# Substitutions in a minibinder against an ACT domain-containing protein

The target was an ACT domain-containing protein from unclassified Candidatus Omnitrophota.

Target sequence: MIKAVLERQLMISVNNDVGMLAAVTSVITSTGINLLANCAYAIDNKAAFMFVTDDNNAAKKLLESHNVGVQEEEVIILSIDNKPGVLRAVTDKIAEAGIDLTLMYGSVDPGAELARIVMVAKNNLDVMMLIKTELERS

Starting binder: SSLSKEEILEFIEAALKLFGYPDPEKEAEELTEEILKEMEKNNADFVTVFFEPGSKPPFFSPFKRKS

Here is the predicted structure of the unmutated complex.
């Protein structure tokens, strides 16, 4: 299975404190909002937390009520079978088409049946059309 | 089942090639070994890896599932 959808990614910047990222995650999930994808990375004494939920509007409002500033960005969420060669088939097509991504992240989880990969390009619709026309089939 | 090393390596190599790293096979082997060491050190169940254009190394974070 190869499927791509356009979604909104939420991004926050916090002090580089492991407890803070756990607290942010806990605040979101305590209301029943599910995290579909997330990534945290550190730059000096700051951490960036990027995440996609099943209710981004509620998540953003909740974080803002806790005085956490939230930025949004359109992303592509790629869902693929967690099998050898499947990701390579997608990335080879993107490279062949000459599309430059501005970021990509994902989780490598051997216990999962599906992998979720988050991608951003200069024009996300180019990636969406490529995947839908050349890789997705019923 | 599949090998964790092979899954990490495939993901890393595919991404490094896509982002135009000069020796993606070699860089993927080295990064995968580093990721495996950190996963063992942290008793992690999975890893999230982040890529962006530029010459800096990819960033990764090991995670442990809630038990």
């Amino acid at each position: 299975m190869i499927k791509a959808v356009l979604e909104r990614q939420l991004m926050i910047s916090v002090n580089n404190d492991v407890g803070m990222l756990a607290a942010v995650t806990s605040v979101i999930t305590s209301t029943g909002i599910n995290l579909l994808a997330n990534c945290a990375y550190a730059i000096d004494n700051k951490a960036a937390f990027m995440f996609v939920t099943d209710d981004n509007n509620a998540a953003k409002k909740l974080l803002e009520s806790h005085n956490v500033g939230v930025q949004e960005e359109e992303v592509i969420i790629l869902s693929i079978d967690n099998k050898p060669g499947v990701l390579r088939a997608v990335t080879d097509k993107i490279a062949e088409a000459g599309i430059d991504l501005t970021l990509m992240y994902g989780s490598v989880d051997p216990g999962a049946e599906l992998a979720r990969i988050v991608m951003v390009a200069k024009n996300n619709l180019d990636v969406m059309m490529l995947i839908k026309t050349e890789l997705e089939r019923s | 089942s599949s090998l964790s090393k092979e899954e990490i390596l495939e993901f890393i190599e595919a991404a490094l090639k896509l982002f135009g790293y000069p020796d993606p096979e070699k860089e993927a082997e080295e990064l995968t070994e580093e990721i495996l060491k950190e996963m063992e050190k942290n008793n992690a169940d999975f890893v999230t890896v982040f890529f962006e254009p530029g010459s800096k190394p990819p960033f990764f974070s090991p995670f442990k599932r809630k038990s």

All structures and changes in binding described here were computed, and none was checked by experiment.

## Step 1

The substitutions I8→V/F11→V had a strongly negative predicted effect. In the binder's first helix, I8 had touched target V108, while F11 lay against L87, G106, V108 and I117. The variant could not be placed reliably, but two valines probably left this hydrophobic patch underfilled. The starting design remained the template.

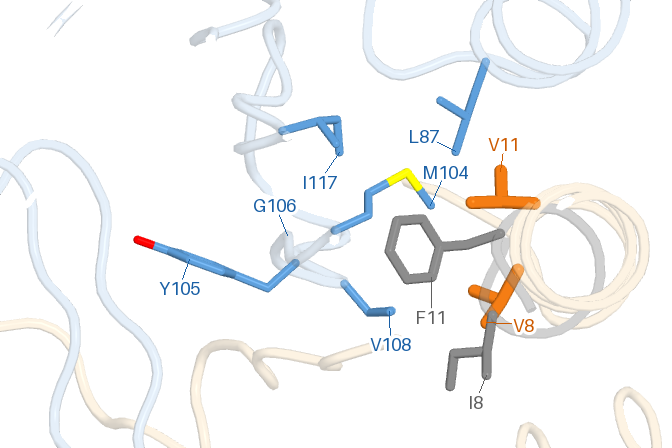
I8→V and F11→V near target L87, G106, V108 and I117, with old side chains gray, new ones orange and target residues blue. The close-ups each come from a single predicted structure, whose polar contacts are dashed; some don't hold up in repeat predictions, and the text doesn't count them.

## Step 2

E10→V/T48→H came out far behind in the prediction. Binder E10 had hydrogen-bonded to the backbone of target G85, and T48, on the first strand, to target S107. No dependable complex emerged. Valine cannot replace the glutamate's bond, and histidine may be too bulky for the threonine's site.

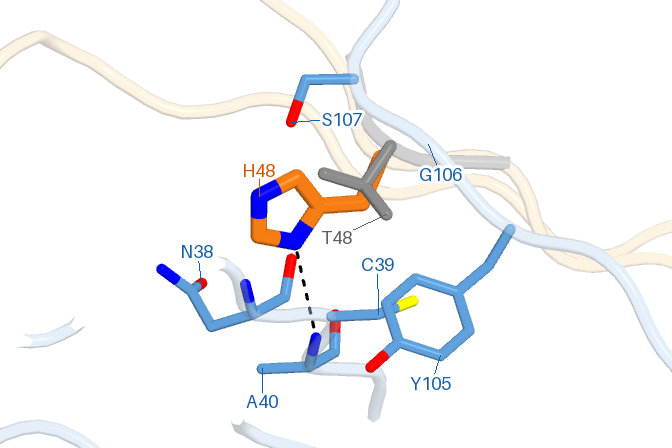
T48→H beside target C39, Y105 and S107.

## Step 3

For F19→H/F51→W, the predicted effect was sharply negative. Binder F19 had rested on target L101, L103 and M104, while binder F51 paired with the M104 backbone. The new binding mode was uncertain, so a polar ring among hydrophobic residues and an oversized indole are only possible causes.

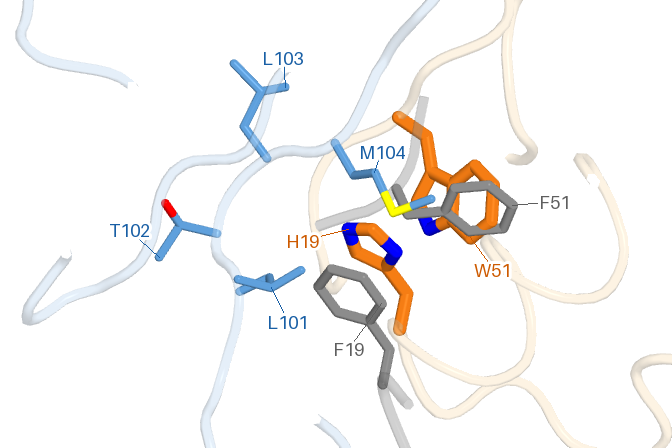
F19→H and F51→W with target L101, L103 and M104.

## Step 4

E7→L/F50→V came out ahead in the prediction and became the template. Where binder E7 had touched only target P110, leucine also reached N82, K83 and P84. On the strand, V50 kept target C39, Y41 and Y105 but gave up M50 and L103. Binder L3 and E6 also settled onto target P84, and binder K17 no longer sat near the like charge of target R88. A better-seated helix is plausible, though neither substitution was tested alone.

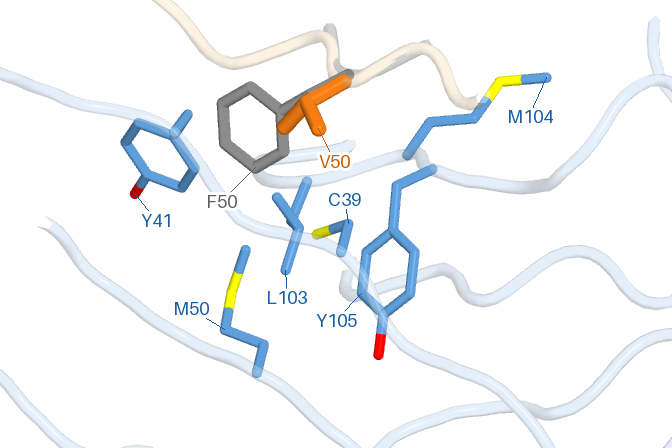
F50→V among target C39, Y41, M50, L103 and Y105.

## Step 5

A14→P/F46→L left the prediction about level and was not kept. In the helix, P14 added target R88 to the existing T91 contact; on the strand, L46 held target D109 but lost S107. Binder E10 gained a salt bridge to target R88 while losing its bond to the L87 backbone, so gains and losses may have cancelled.

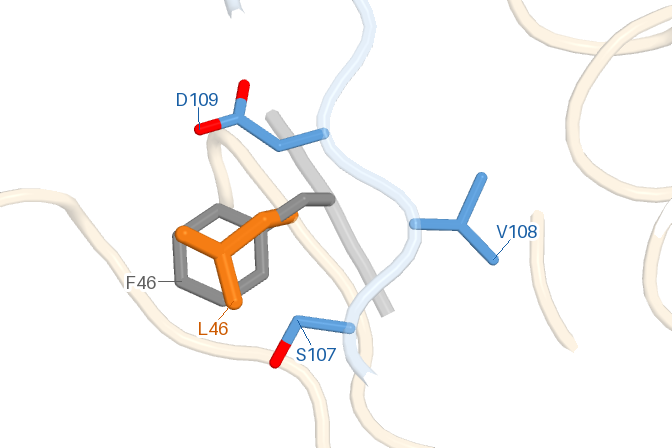
F46→L next to target S107, V108 and D109.

## Step 6

With L3→Q/F51→H, the design fell far behind in the prediction. Binder L3 had lain against target P84, whereas glutamine only grazed N82. H51 preserved the backbone bond to target M104. Lost nonpolar contact at the helix tip may have mattered, as may the greater polarity at position 51.

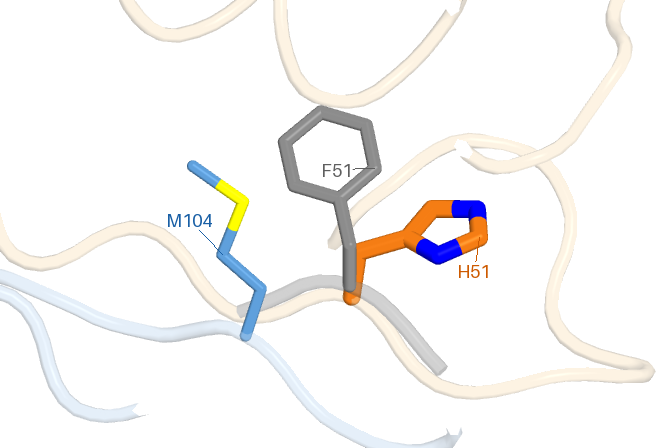
F51→H beside target M104.

## Step 7

The predicted effect of E6→L/A15→I was negative. Both helix positions kept their target partners, P84 and M104 respectively, so the contacts offer no explanation. A branched isoleucine might be awkward in a space that suited alanine.

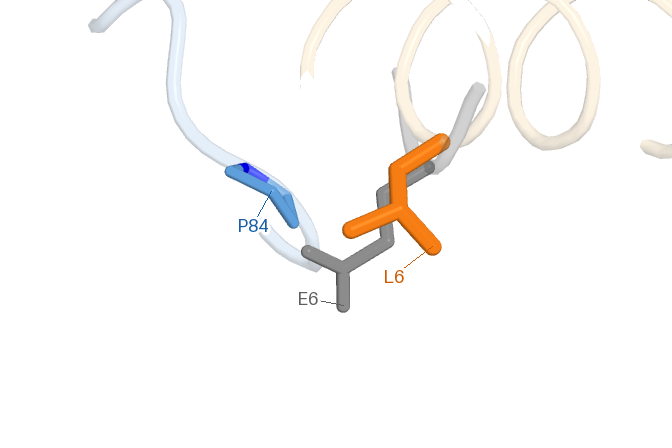
E6→L beside target P84.

## Step 8

E6→R/F19→M was about neutral in the prediction, and the template stood. Binder position 6 still touched target P84 despite the charge reversal. M19 retained target L101 and T102 but lost L103 and M104, suggesting that a flexible hydrophobic side chain can stand in for the ring, at least in this pairing.

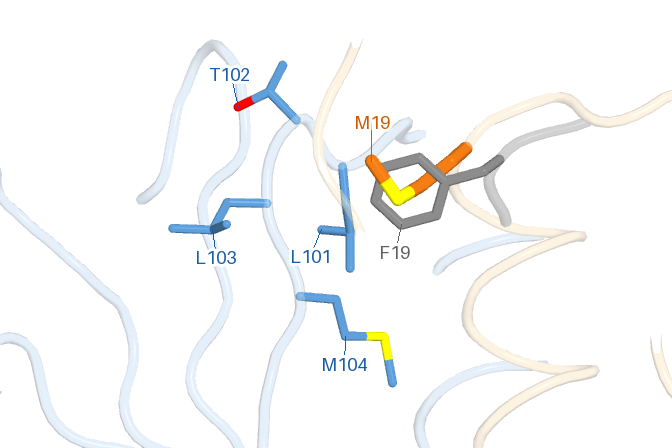
F19→M with target L101, T102, L103 and M104.

## Step 9

V49→I alone made no appreciable difference to the prediction and was set aside. This strand residue bonded to target G106 through its backbone, an interaction that the extra methyl group left intact.

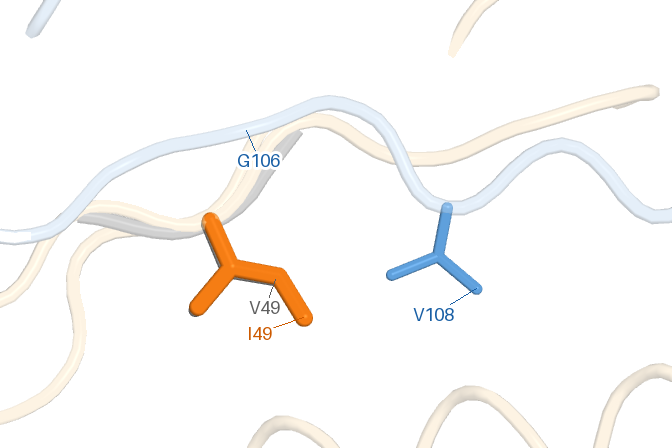
V49→I near target G106 and V108.

## Step 10

With D23→N, the prediction stayed level and the template was unchanged. Neither residue made a lasting target contact from this binder loop, which probably explains why removing the charge mattered little.

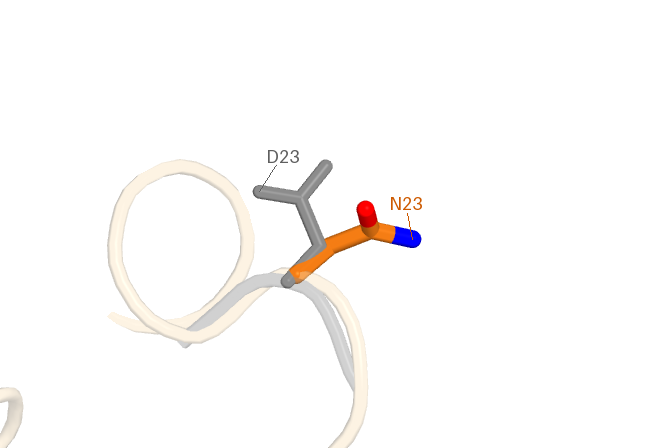
D23→N, with no target residue near enough to be drawn.

## Step 11

F11→Y/F59→Y came out behind in the prediction. Binder Y11 gained a hydrogen bond to the backbone of target G106 but lost contact with Y105. On the second strand, Y59 stayed against target Y41. Burying a hydroxyl at position 11 may have cost more than the bond repaid, although Y59 could also have contributed.

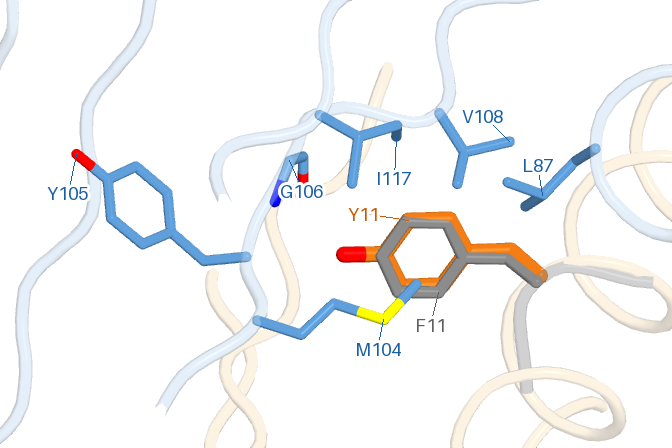
F11→Y among target L87, M104, Y105, G106, V108 and I117.

## Step 12

E52→L had a positive predicted effect and was carried forward. The binder's loop glutamate had hydrogen-bonded to target Y41; leucine instead lay against both Y41 and L103, while binder V50 lost its Y41 contact. As the only substitution, leucine earns the credit, probably because this aromatic and aliphatic surface suits a nonpolar neighbor better than a carboxylate.

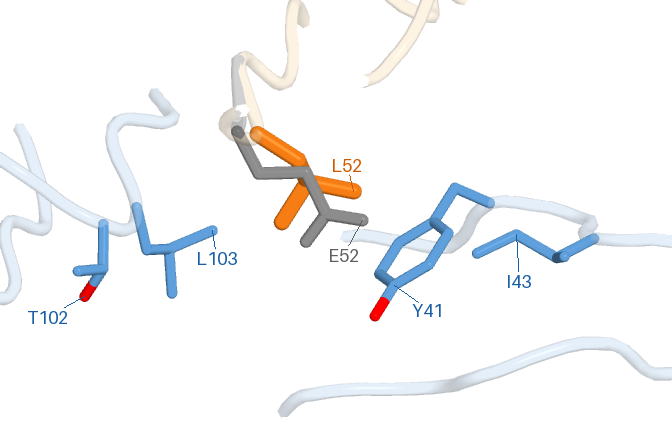
E52→L near target Y41, I43 and L103.

## Step 13

A15→S/R65→W put the design far behind in the prediction. Near the binder's C terminus, R65 had formed a salt bridge with target D109. Tryptophan touched and hydrogen-bonded to D109 but could not complement its charge. Binder S15 stayed against target M104, bringing a hydroxyl to a nonpolar contact. Either change could have been costly.

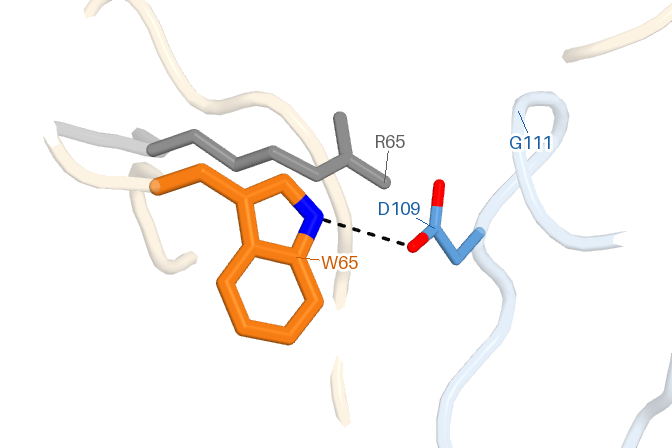
R65→W with target D109 and G111.

## Step 14

For E10→Y/V47→S, the predicted effect was negative. Binder E10 had bonded to the backbone of target G85, L87 and R88, at the start of a helix, where free amide groups welcome a carboxylate. Tyrosine bonded to the K83 backbone instead. Binder S47 kept its backbone pairing with target V108. Losing the helix cap is a likely cause, though serine also favors strands less than valine does.

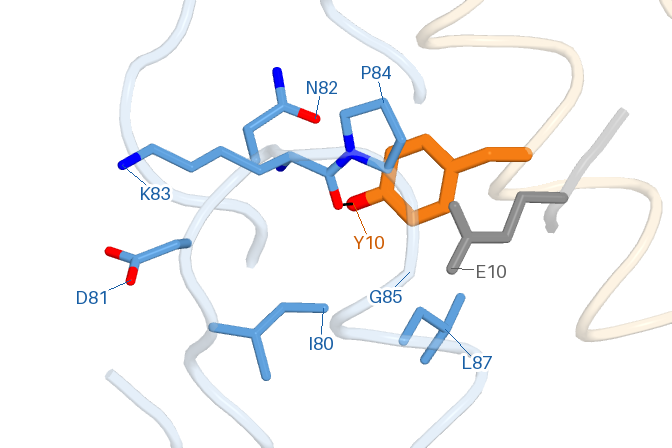
E10→Y by target K83, P84, G85 and L87.

## Step 15

On its own, L3→Y came out behind in the prediction. The leucine had spanned target P84 and P110; tyrosine touched only P84, and binder L7 lost P110 too. The aliphatic side chain apparently fitted better between these two target loops.

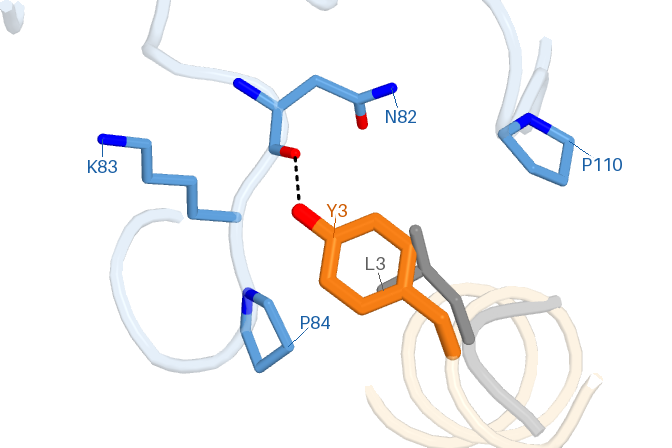
L3→Y near target P84 and P110.

## Step 16

V49→I/S55→G came out ahead in the prediction, and both substitutions entered the template. I49 kept the backbone bond to target G106, and loop position 55 had no persistent target contact before or after. Nearby, binder K56 gained target I43, while binder L52 lost target L103. Since V49→I had been neutral on an earlier template, glycine may have helped by letting the loop rearrange, but it was never tested alone.

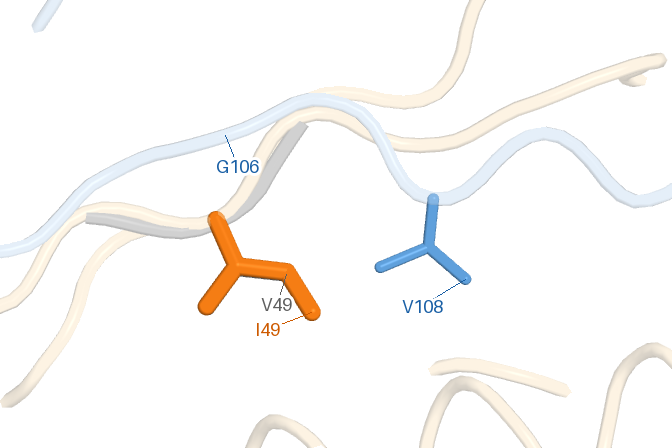
V49→I alongside target G106 and V108.

## Step 17

The predicted effect of L18→F/F59→Y was strongly negative. Binder F18 met the same target residues as leucine had (T91, I94, A95 and L101), and Y59 remained on target Y41. However, binder F19 lost target M104, and binder K56 lost target I43. The larger ring at 18 may have disturbed the fit, though F59→Y, also present in step 11, may share the blame.

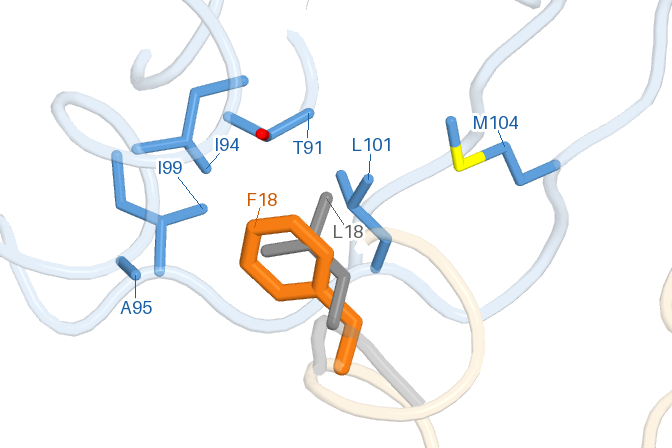
L18→F among target T91, I94, A95 and L101.

## The final design

The best design came from step 16. It carried E7→L/V49→I/F50→V/E52→L/S55→G and finished far ahead of the start in the prediction, with a confidently modelled interface.

Final binder: SSLSKELILEFIEAALKLFGYPDPEKEAEELTEEILKEMEKNNADFVTIVFLPGGKPPFFSPFKRKS

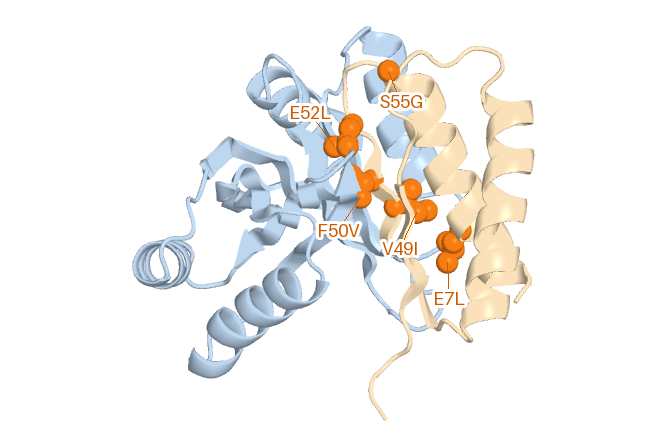
The final complex, with the target pale blue, the binder pale orange and side chains that differ from the start as orange spheres.

## What this target wants from a binder

Along the binder's first helix, the predictions favor leucines at 3 and 7 against target P84 and P110, and glutamate at 10 to cap the target helix. Further along, they favor F11, a small A15, L18 and a hydrophobic residue at 19, together covering target L87, I94, L101, M104 and V108.

The modelled binder strand pairs through the backbones of 47, 49 and 51 with target V108, G106 and M104, and either valine or isoleucine serves at 49. Around it, the predictions favor keeping T48 by target S107, L52 and F59 on target Y41, and R65 opposite target D109, with glycine at 55 a possible help.

The predictions argue against tyrosine at binder position 3 and glutamate at 52. Less certainly, because the evidence comes from paired substitutions, they discourage shrinking or hydroxylating F11, enlarging A15 or L18, making the hydrophobic contacts polar, and removing the charge of E10 or R65.